Target, a bacterial protein containing a restriction endonuclease domain: MTVKELSRLRHQGTVAEIAKVKFPYPNDEFPDYETIVNVPTPRLSVGEANGRELVPDIVVVHKPGLFLRMMAEVEMPDTVNDESAVQDWLPMSKIGPLYLYVPVGMVPETKKLLKKHKISVAGIRTWRFRPVWGLEVVEVP

Starting minibinder, 72 residues: QDVVEILARNPELRRAAIAAMKAYYARNGEEPPEPLDPDMSDEEFRRAVREFERQGHRILLQPNGLITVVPQ

Computed backbone of the complex, before any changes:
């Protein structure tokens, strides 16, 4: 297994767990919401920018019909960078609420990228996996 | 093709568009000028969309059926 393959599997697993814990839709409180996970296989594009489809890692829609409620992008340590900000965060943030899930300890770099590229997001949250408790997500003020 | 007409004539899309406008107002801490009732009349719906667009917003219907709200 290559380093790139391991990174993709880690990203895929992290996305799946974040979707399960933080976007558990539909549920009794929000029966009209539905969570769509676009990793590893894209299921729903939310638009197009720079000649390519925008496919957030996690999309929440409202049904019936299909209305975009919110999006989440899950970043790994090597993807908190200018490329992600310009190619994904910026265009996604213009079409709906976008939540960024970044590794614990990378909030300063994330805020620097948002300021540099003049990106407004709905929120920043950190993620890490803790022994015993599993996924930990912390909202950033 | 007139997106407002498409939304008005398809009950599923119409309800989704109403939900989209309600979510937008709620997200911005605003009240709609008139109540956004899921069962409003055709005239009421068209008026609500026109007012929403007058405020500088646009309801988009993507080719895959997804409804999004973007600034004009």

The site centers on target residues L66, F67 and L68, at the edge of a strand. Binder I67, in the binder's second strand, forms backbone hydrogen bonds with target L66 and L68. Beside it, binder L66 rests against that stretch and target V46, binder T68 meets target L68, and binder N64 hydrogen-bonds to the backbone of target S45. The binder's second helix lies alongside, with E12 on target P64, A20 and A23 on target F67, and R27 on target P97.

Every structure and binding outcome here is computed from a modeled interface, and none is measured. Each mutant is built on the current lead, initially the starting design, and compared with it.

## Mutant 1: A19S/L66M

In terms of predicted binding, A19S/L66M is a step backward. Binder A19 only grazes target H62 and F67, whereas binder L66 sits among hydrophobic side chains. With a polar serine and a flexible methionine in their places, the model cannot position the binder reliably. Either mutation could be responsible.

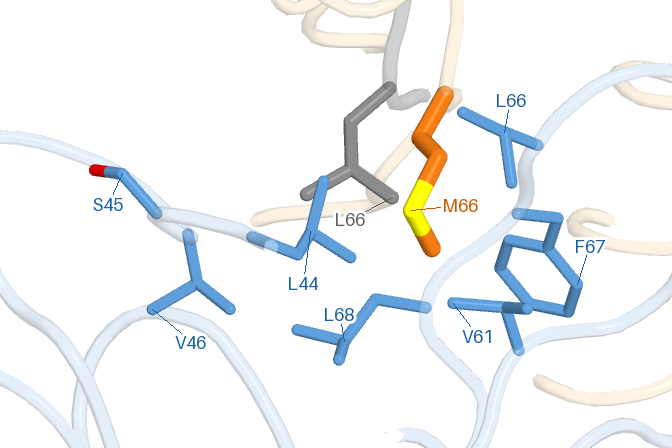
L66M overlaid on the lead's pose near target V46, L66, F67 and L68, with the old side chain gray, the new one orange and target residues blue. Dashes in these pictures mark polar contacts in a single prediction; the description keeps to bonds found in a majority of the models.

## Mutant 2: L66V

Against the target, L66V is predicted to perform worse than the current lead. The leucine's contacts with target V46, L66, F67 and L68 give way to an uncertain binding mode. In this background, the shorter valine may cover too little of that patch.

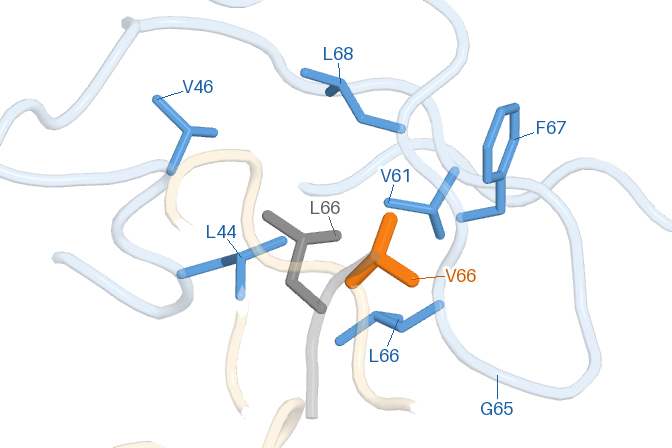
L66V near target L44, V46, L66, F67 and L68.

## Mutant 3: R15H

Relative to the current lead, R15H is expected to bind far better. Neither side chain at this helix position touches the target consistently, so the effect seems indirect. Binder A16 now meets target G65, binder A19 settles against target H62, and binder Q62 hydrogen-bonds to the backbone of target V46, although binder L66 loses target F67. Removing a long, charged arginine may let the helix sit closer. R15H becomes the current lead.

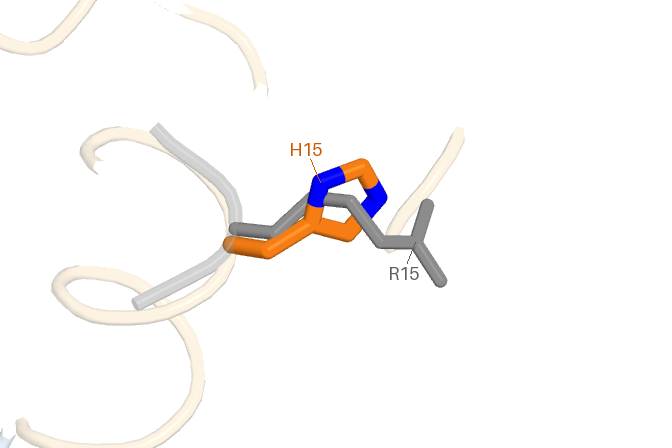
R15H, with no target residue close enough to draw.

## Mutant 4: A19D

A19D brings a large loss of predicted affinity. The alanine lies against target H62, and with aspartate no dependable complex emerges. A carboxylate is costly to strip of water, which may make it a poor fit at a close contact.

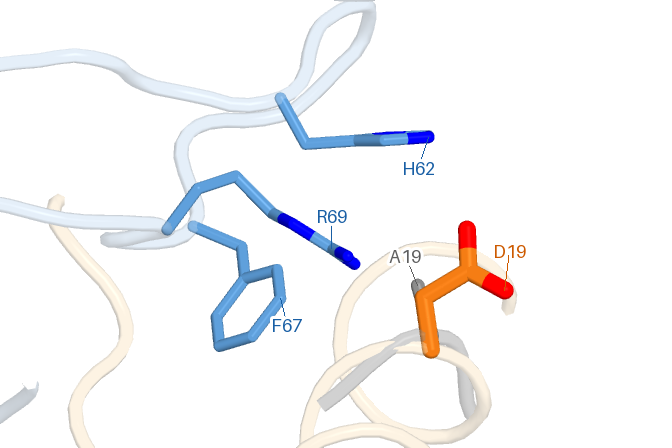
A19D near target H62, F67 and R69.

## Mutant 5: L66V

Versus the current lead, which now carries H15, L66V is predicted to bind far worse. The leucine touches target V46, L66 and L68, and shortening it again leaves the binder's placement uncertain.

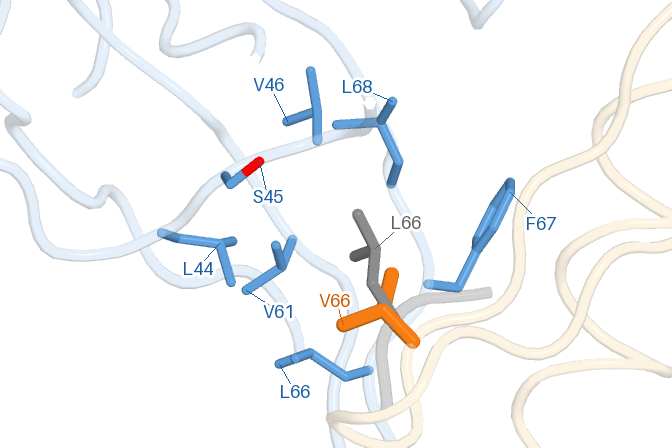
L66V overlaid on the lead's pose near target V46, L66 and L68.

## Mutant 6: A19D/L66E

In terms of modeled binding, A19D/L66E is a large step backward. Acids replace both the alanine against target H62 and the leucine on the hydrophobic patch, and no reliable pose results. A19D is already very damaging alone, so the glutamate's share is unknown.

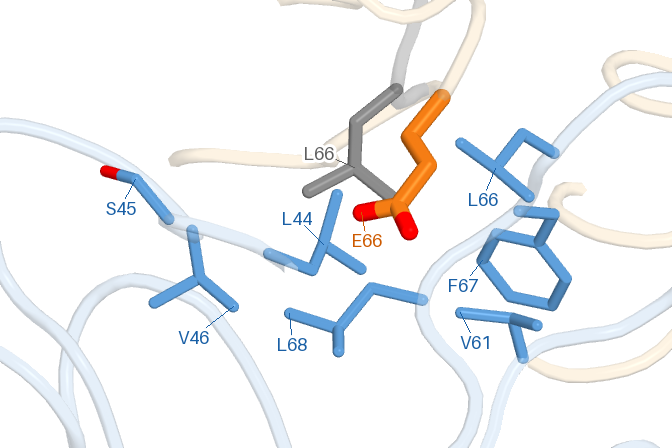
L66E overlaid on the lead's pose near target V46, L66 and L68.

## Mutant 7: G65M

Against the target, G65M is computed to perform worse than the current lead. Both residues merely brush target L66, so contacts do not explain the loss. Binder G65 begins the second strand just after a loop, where glycine's backbone freedom may help the chain turn.

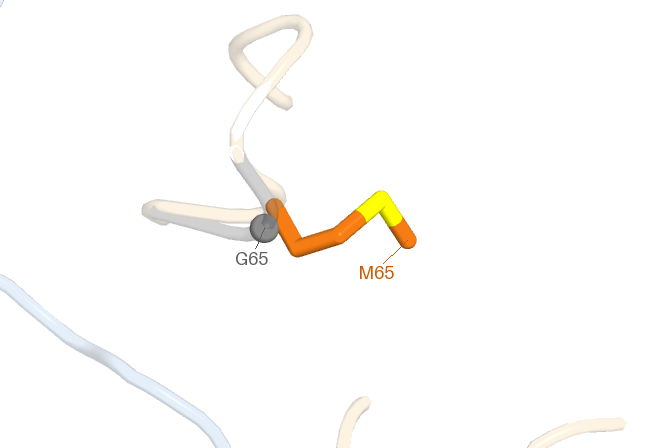
G65M, with no target residue close enough to draw.

## Mutant 8: R27H

Relative to the current lead, R27H is expected to bind worse. The arginine reaches from the binder's second helix to target P97, whereas histidine makes no lasting contact. It is probably too short to span the gap.

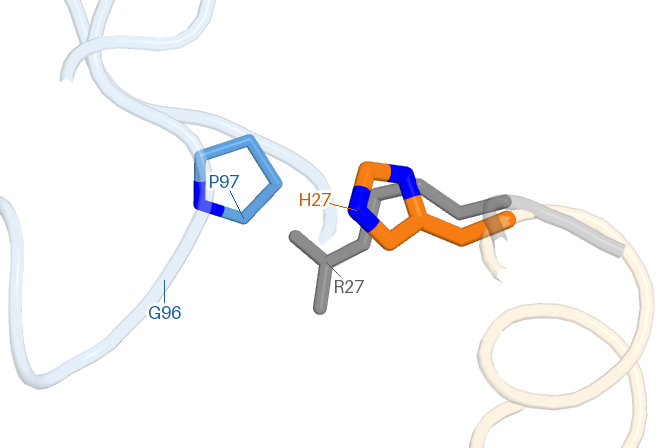
R27H near target G96 and P97.

## Mutant 9: E12Y/L66V/T68S

E12Y/L66V/T68S brings a loss of predicted affinity, and the binder docks differently. Binder position 12 leaves target P64 for target L9, Q12, G13, A16 and P40. Binder position 66 trades its hydrophobic patch for target R10, and S68 loses the threonine's contacts with target L68 and I95. The tyrosine's new neighbors apparently do not make up for the original site, though no one mutation can be blamed.

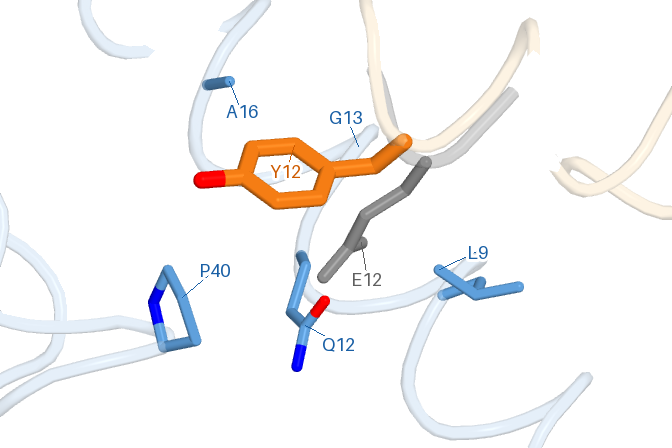
E12Y near target L9, Q12, G13, A16 and P40, with the old binder overlaid on the new pose.

## Mutant 10: E12K/L66N/I67M

Versus the current lead, E12K/L66N/I67M is predicted to bind worse. The pose changes, and none of the new residues holds onto the target. Gone are the contact with target P64, the hydrophobic packing at binder position 66, and binder I67's backbone bonds and contact with target F67. Asparagine is polar and methionine favors strands less than isoleucine does, so both may contribute.

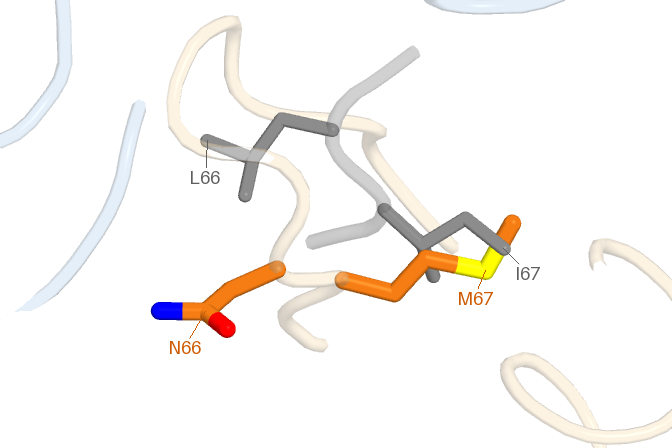
L66N/I67M with the old binder overlaid on the new pose and no target residue close enough to draw.

## Mutant 11: E12D/A23F/Q62N

In terms of predicted binding, E12D/A23F/Q62N is a large improvement. Binder A23 reaches only target F67, while F23 also covers target R69 and P97, and binder Y24 joins in against target F67. Binder D12 stays on target P64, although N62 loses the hydrogen bond to target V46 and binder T68 loses target I95.

An aromatic ring suits a surface made of phenylalanine, proline and an arginine's long side chain. That makes A23F a plausible source of the gain, but it is not tested alone. All three mutations enter the current lead.

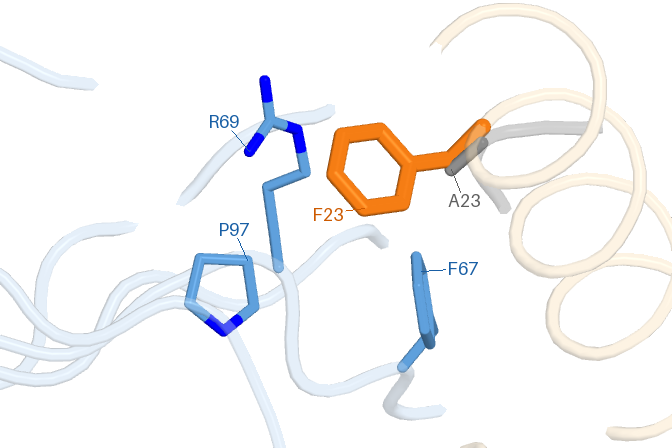
A23F near target F67, R69 and P97.

## Mutant 12: L66Y

Against the target, L66Y is modeled to perform far worse than the current lead. Leucine here contacts target V46, L66, F67 and L68, but with tyrosine the model finds no convincing arrangement. The rigid ring may be too bulky beside the paired strands.

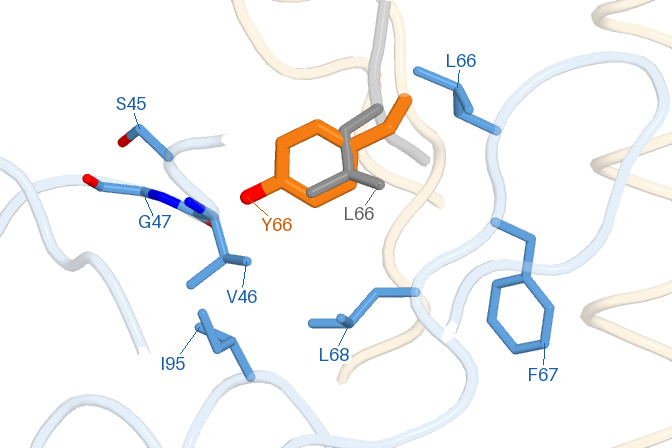
L66Y overlaid on the lead's pose near target V46, L66, F67 and L68.

## Mutant 13: V69P

Relative to the current lead, V69P is expected to bind far worse. Binder V69 only skims target F67 and I95, while proline presses against target F67, L68 and G96, and binder T68 regains target I95. However, binder F23 loses target R69 and binder Y24 loses target F67. Proline lacks a backbone NH and restricts the chain, so it may distort the strand and unsettle the neighboring helix.

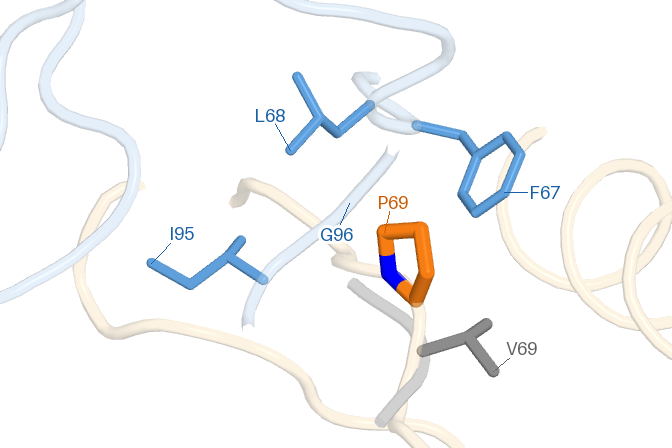
V69P near target F67, L68, I95 and G96.

## Mutant 14: P63K/L66V

P63K/L66V brings a gain in predicted affinity. Binder P63, in the loop between the strands, has no stable partner, but K63 forms a salt bridge with target E53. Binder V66 keeps target V46 and L66, exchanging target F67 and L68 for target L44. Binder A16 adds target F67, binder T68 recovers target I95, and binder N62 hydrogen-bonds to the backbone of target V46.

L66V alone is unfavorable in earlier leads, so its value seems to depend on context. The salt bridge or a more flexible loop may accommodate it, but neither mutation is isolated in this background. Both join the current lead.

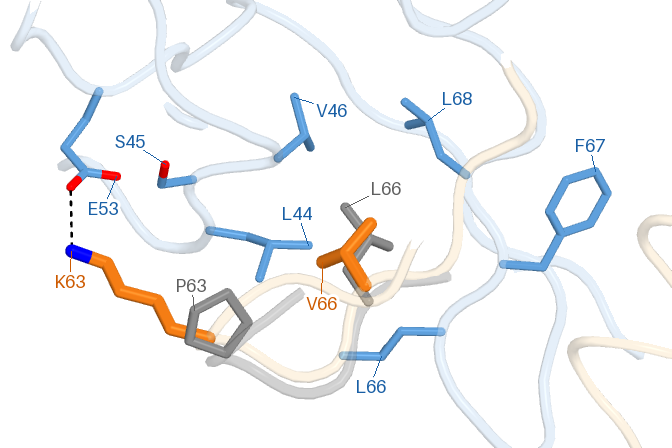
P63K/L66V near target L44, V46, E53 and L66.

## Mutant 15: A16V

Versus the current lead, A16V is predicted to bind far worse. Valine keeps the alanine's contacts with target G65 and F67, but binder A19 loses target H62 and binder I67 loses target F67. The branched side chain probably wedges the helix away from the target.

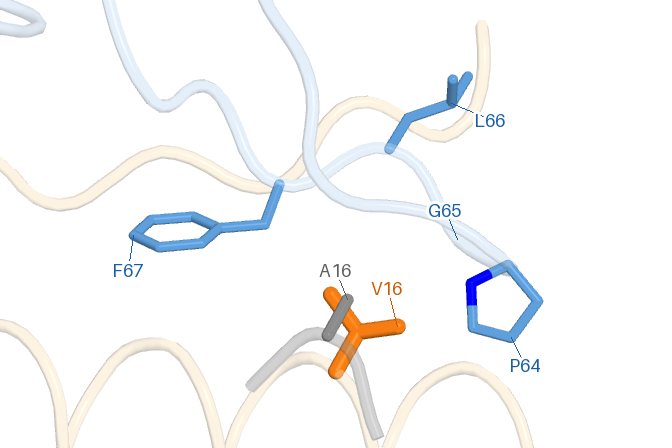
A16V near target P64, G65, L66 and F67.

## Mutant 16: R47E

In terms of computed binding, R47E is neither a gain nor a loss. Neither residue, in the binder's third helix, engages the target. Binder N62 loses its hydrogen bond to target V46 at no evident cost. The current lead keeps R47.

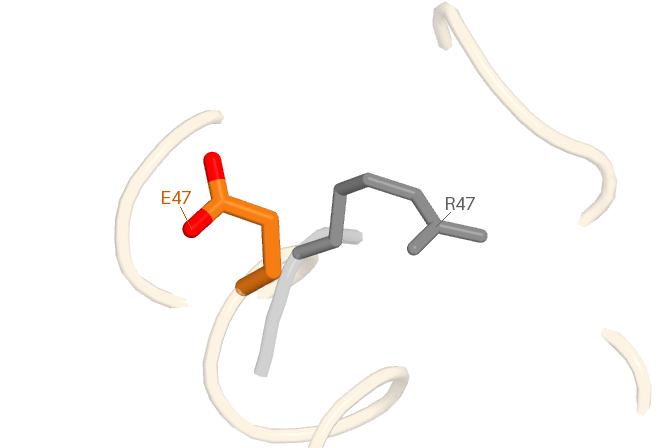
R47E, with no target residue close enough to draw.

## Mutant 17: V66M

Against the target, V66M is predicted to perform worse than the current lead. Methionine retains target L44, V46 and L66 and adds target L68, but binder A16 loses target F67 and binder T68 loses target I95. The longer side chain may gain its local contact by disturbing the fit elsewhere.

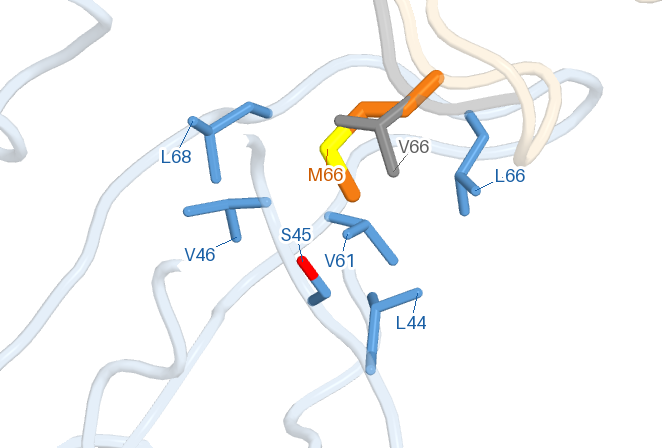
V66M near target L44, V46, L66 and L68.

## Mutant 18: A16D

Relative to the current lead, A16D is expected to bind far worse. Alanine nestles against target G65 and F67, and aspartate leaves the docking unresolved. As with valine, space is probably too tight, and burying a charge would add to the cost.

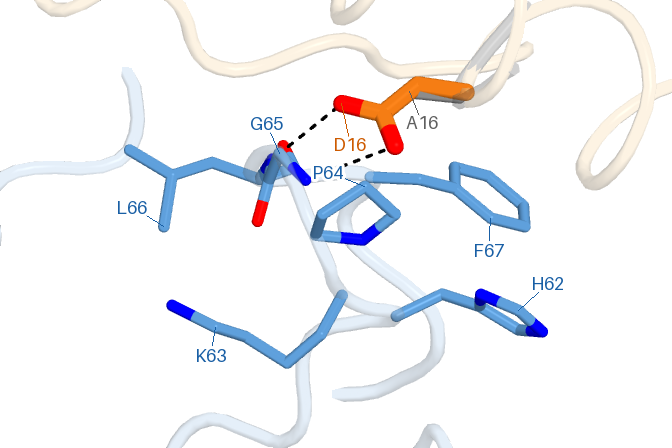
A16D near target H62, P64, G65 and F67.

## Mutant 19: P38Q

P38Q leaves predicted affinity about the same. This binder loop position makes no sustained target contact with either residue, which may explain its tolerance. The current lead keeps P38.

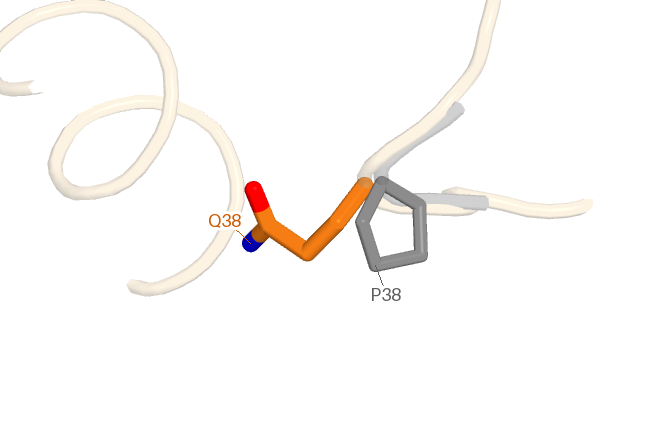
P38Q, with no target residue close enough to draw.

## The resulting design

The best design overall is mutant 14, carrying E12D/R15H/A23F/Q62N/P63K/L66V: QDVVEILARNPDLRHAAIAAMKFYYARNGEEPPEPLDPDMSDEEFRRAVREFERQGHRILLNKNGVITVVPQ

It is predicted to bind far better than the starting design, with a confidently modeled interface in which binder H15 also touches target P64 and binder V70 meets target I95.

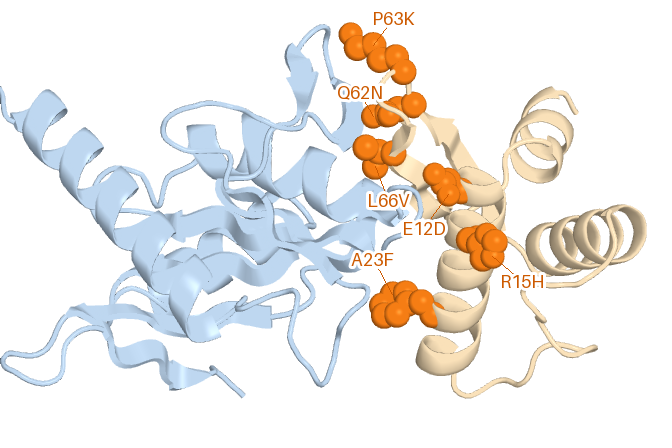
The final complex, with the target pale blue, the binder pale orange and side chains that differ from the start as orange spheres.

## What this target wants

The predictions favor a binder strand paired with the backbone of target L66 and L68 through I67, with T68 and V70 against target I95. Binder position 66 suits a compact aliphatic side chain: leucine in the earlier leads, or valine alongside K63, which reaches target E53. In and beside that loop, binder N62 and N64 hydrogen-bond to the target backbone at V46 and S45, and glycine is preferred to methionine at binder position 65.

Along the binder's helix, the models favor small alanines at 16 and 19 and retain A20 against target F67. The best design places an aromatic F23 over target F67, R69 and P97, supported by Y24, and D12 and H15 beside target P64. Histidine is preferred to arginine at binder position 15, and the reverse holds at 27.

The predictions argue against added bulk at binder position 16, acids at 16 or 19, tyrosine or methionine at 66, and proline at 69. An extra local contact is not favored when it comes at the expense of the helix and strand fitting together around target F67.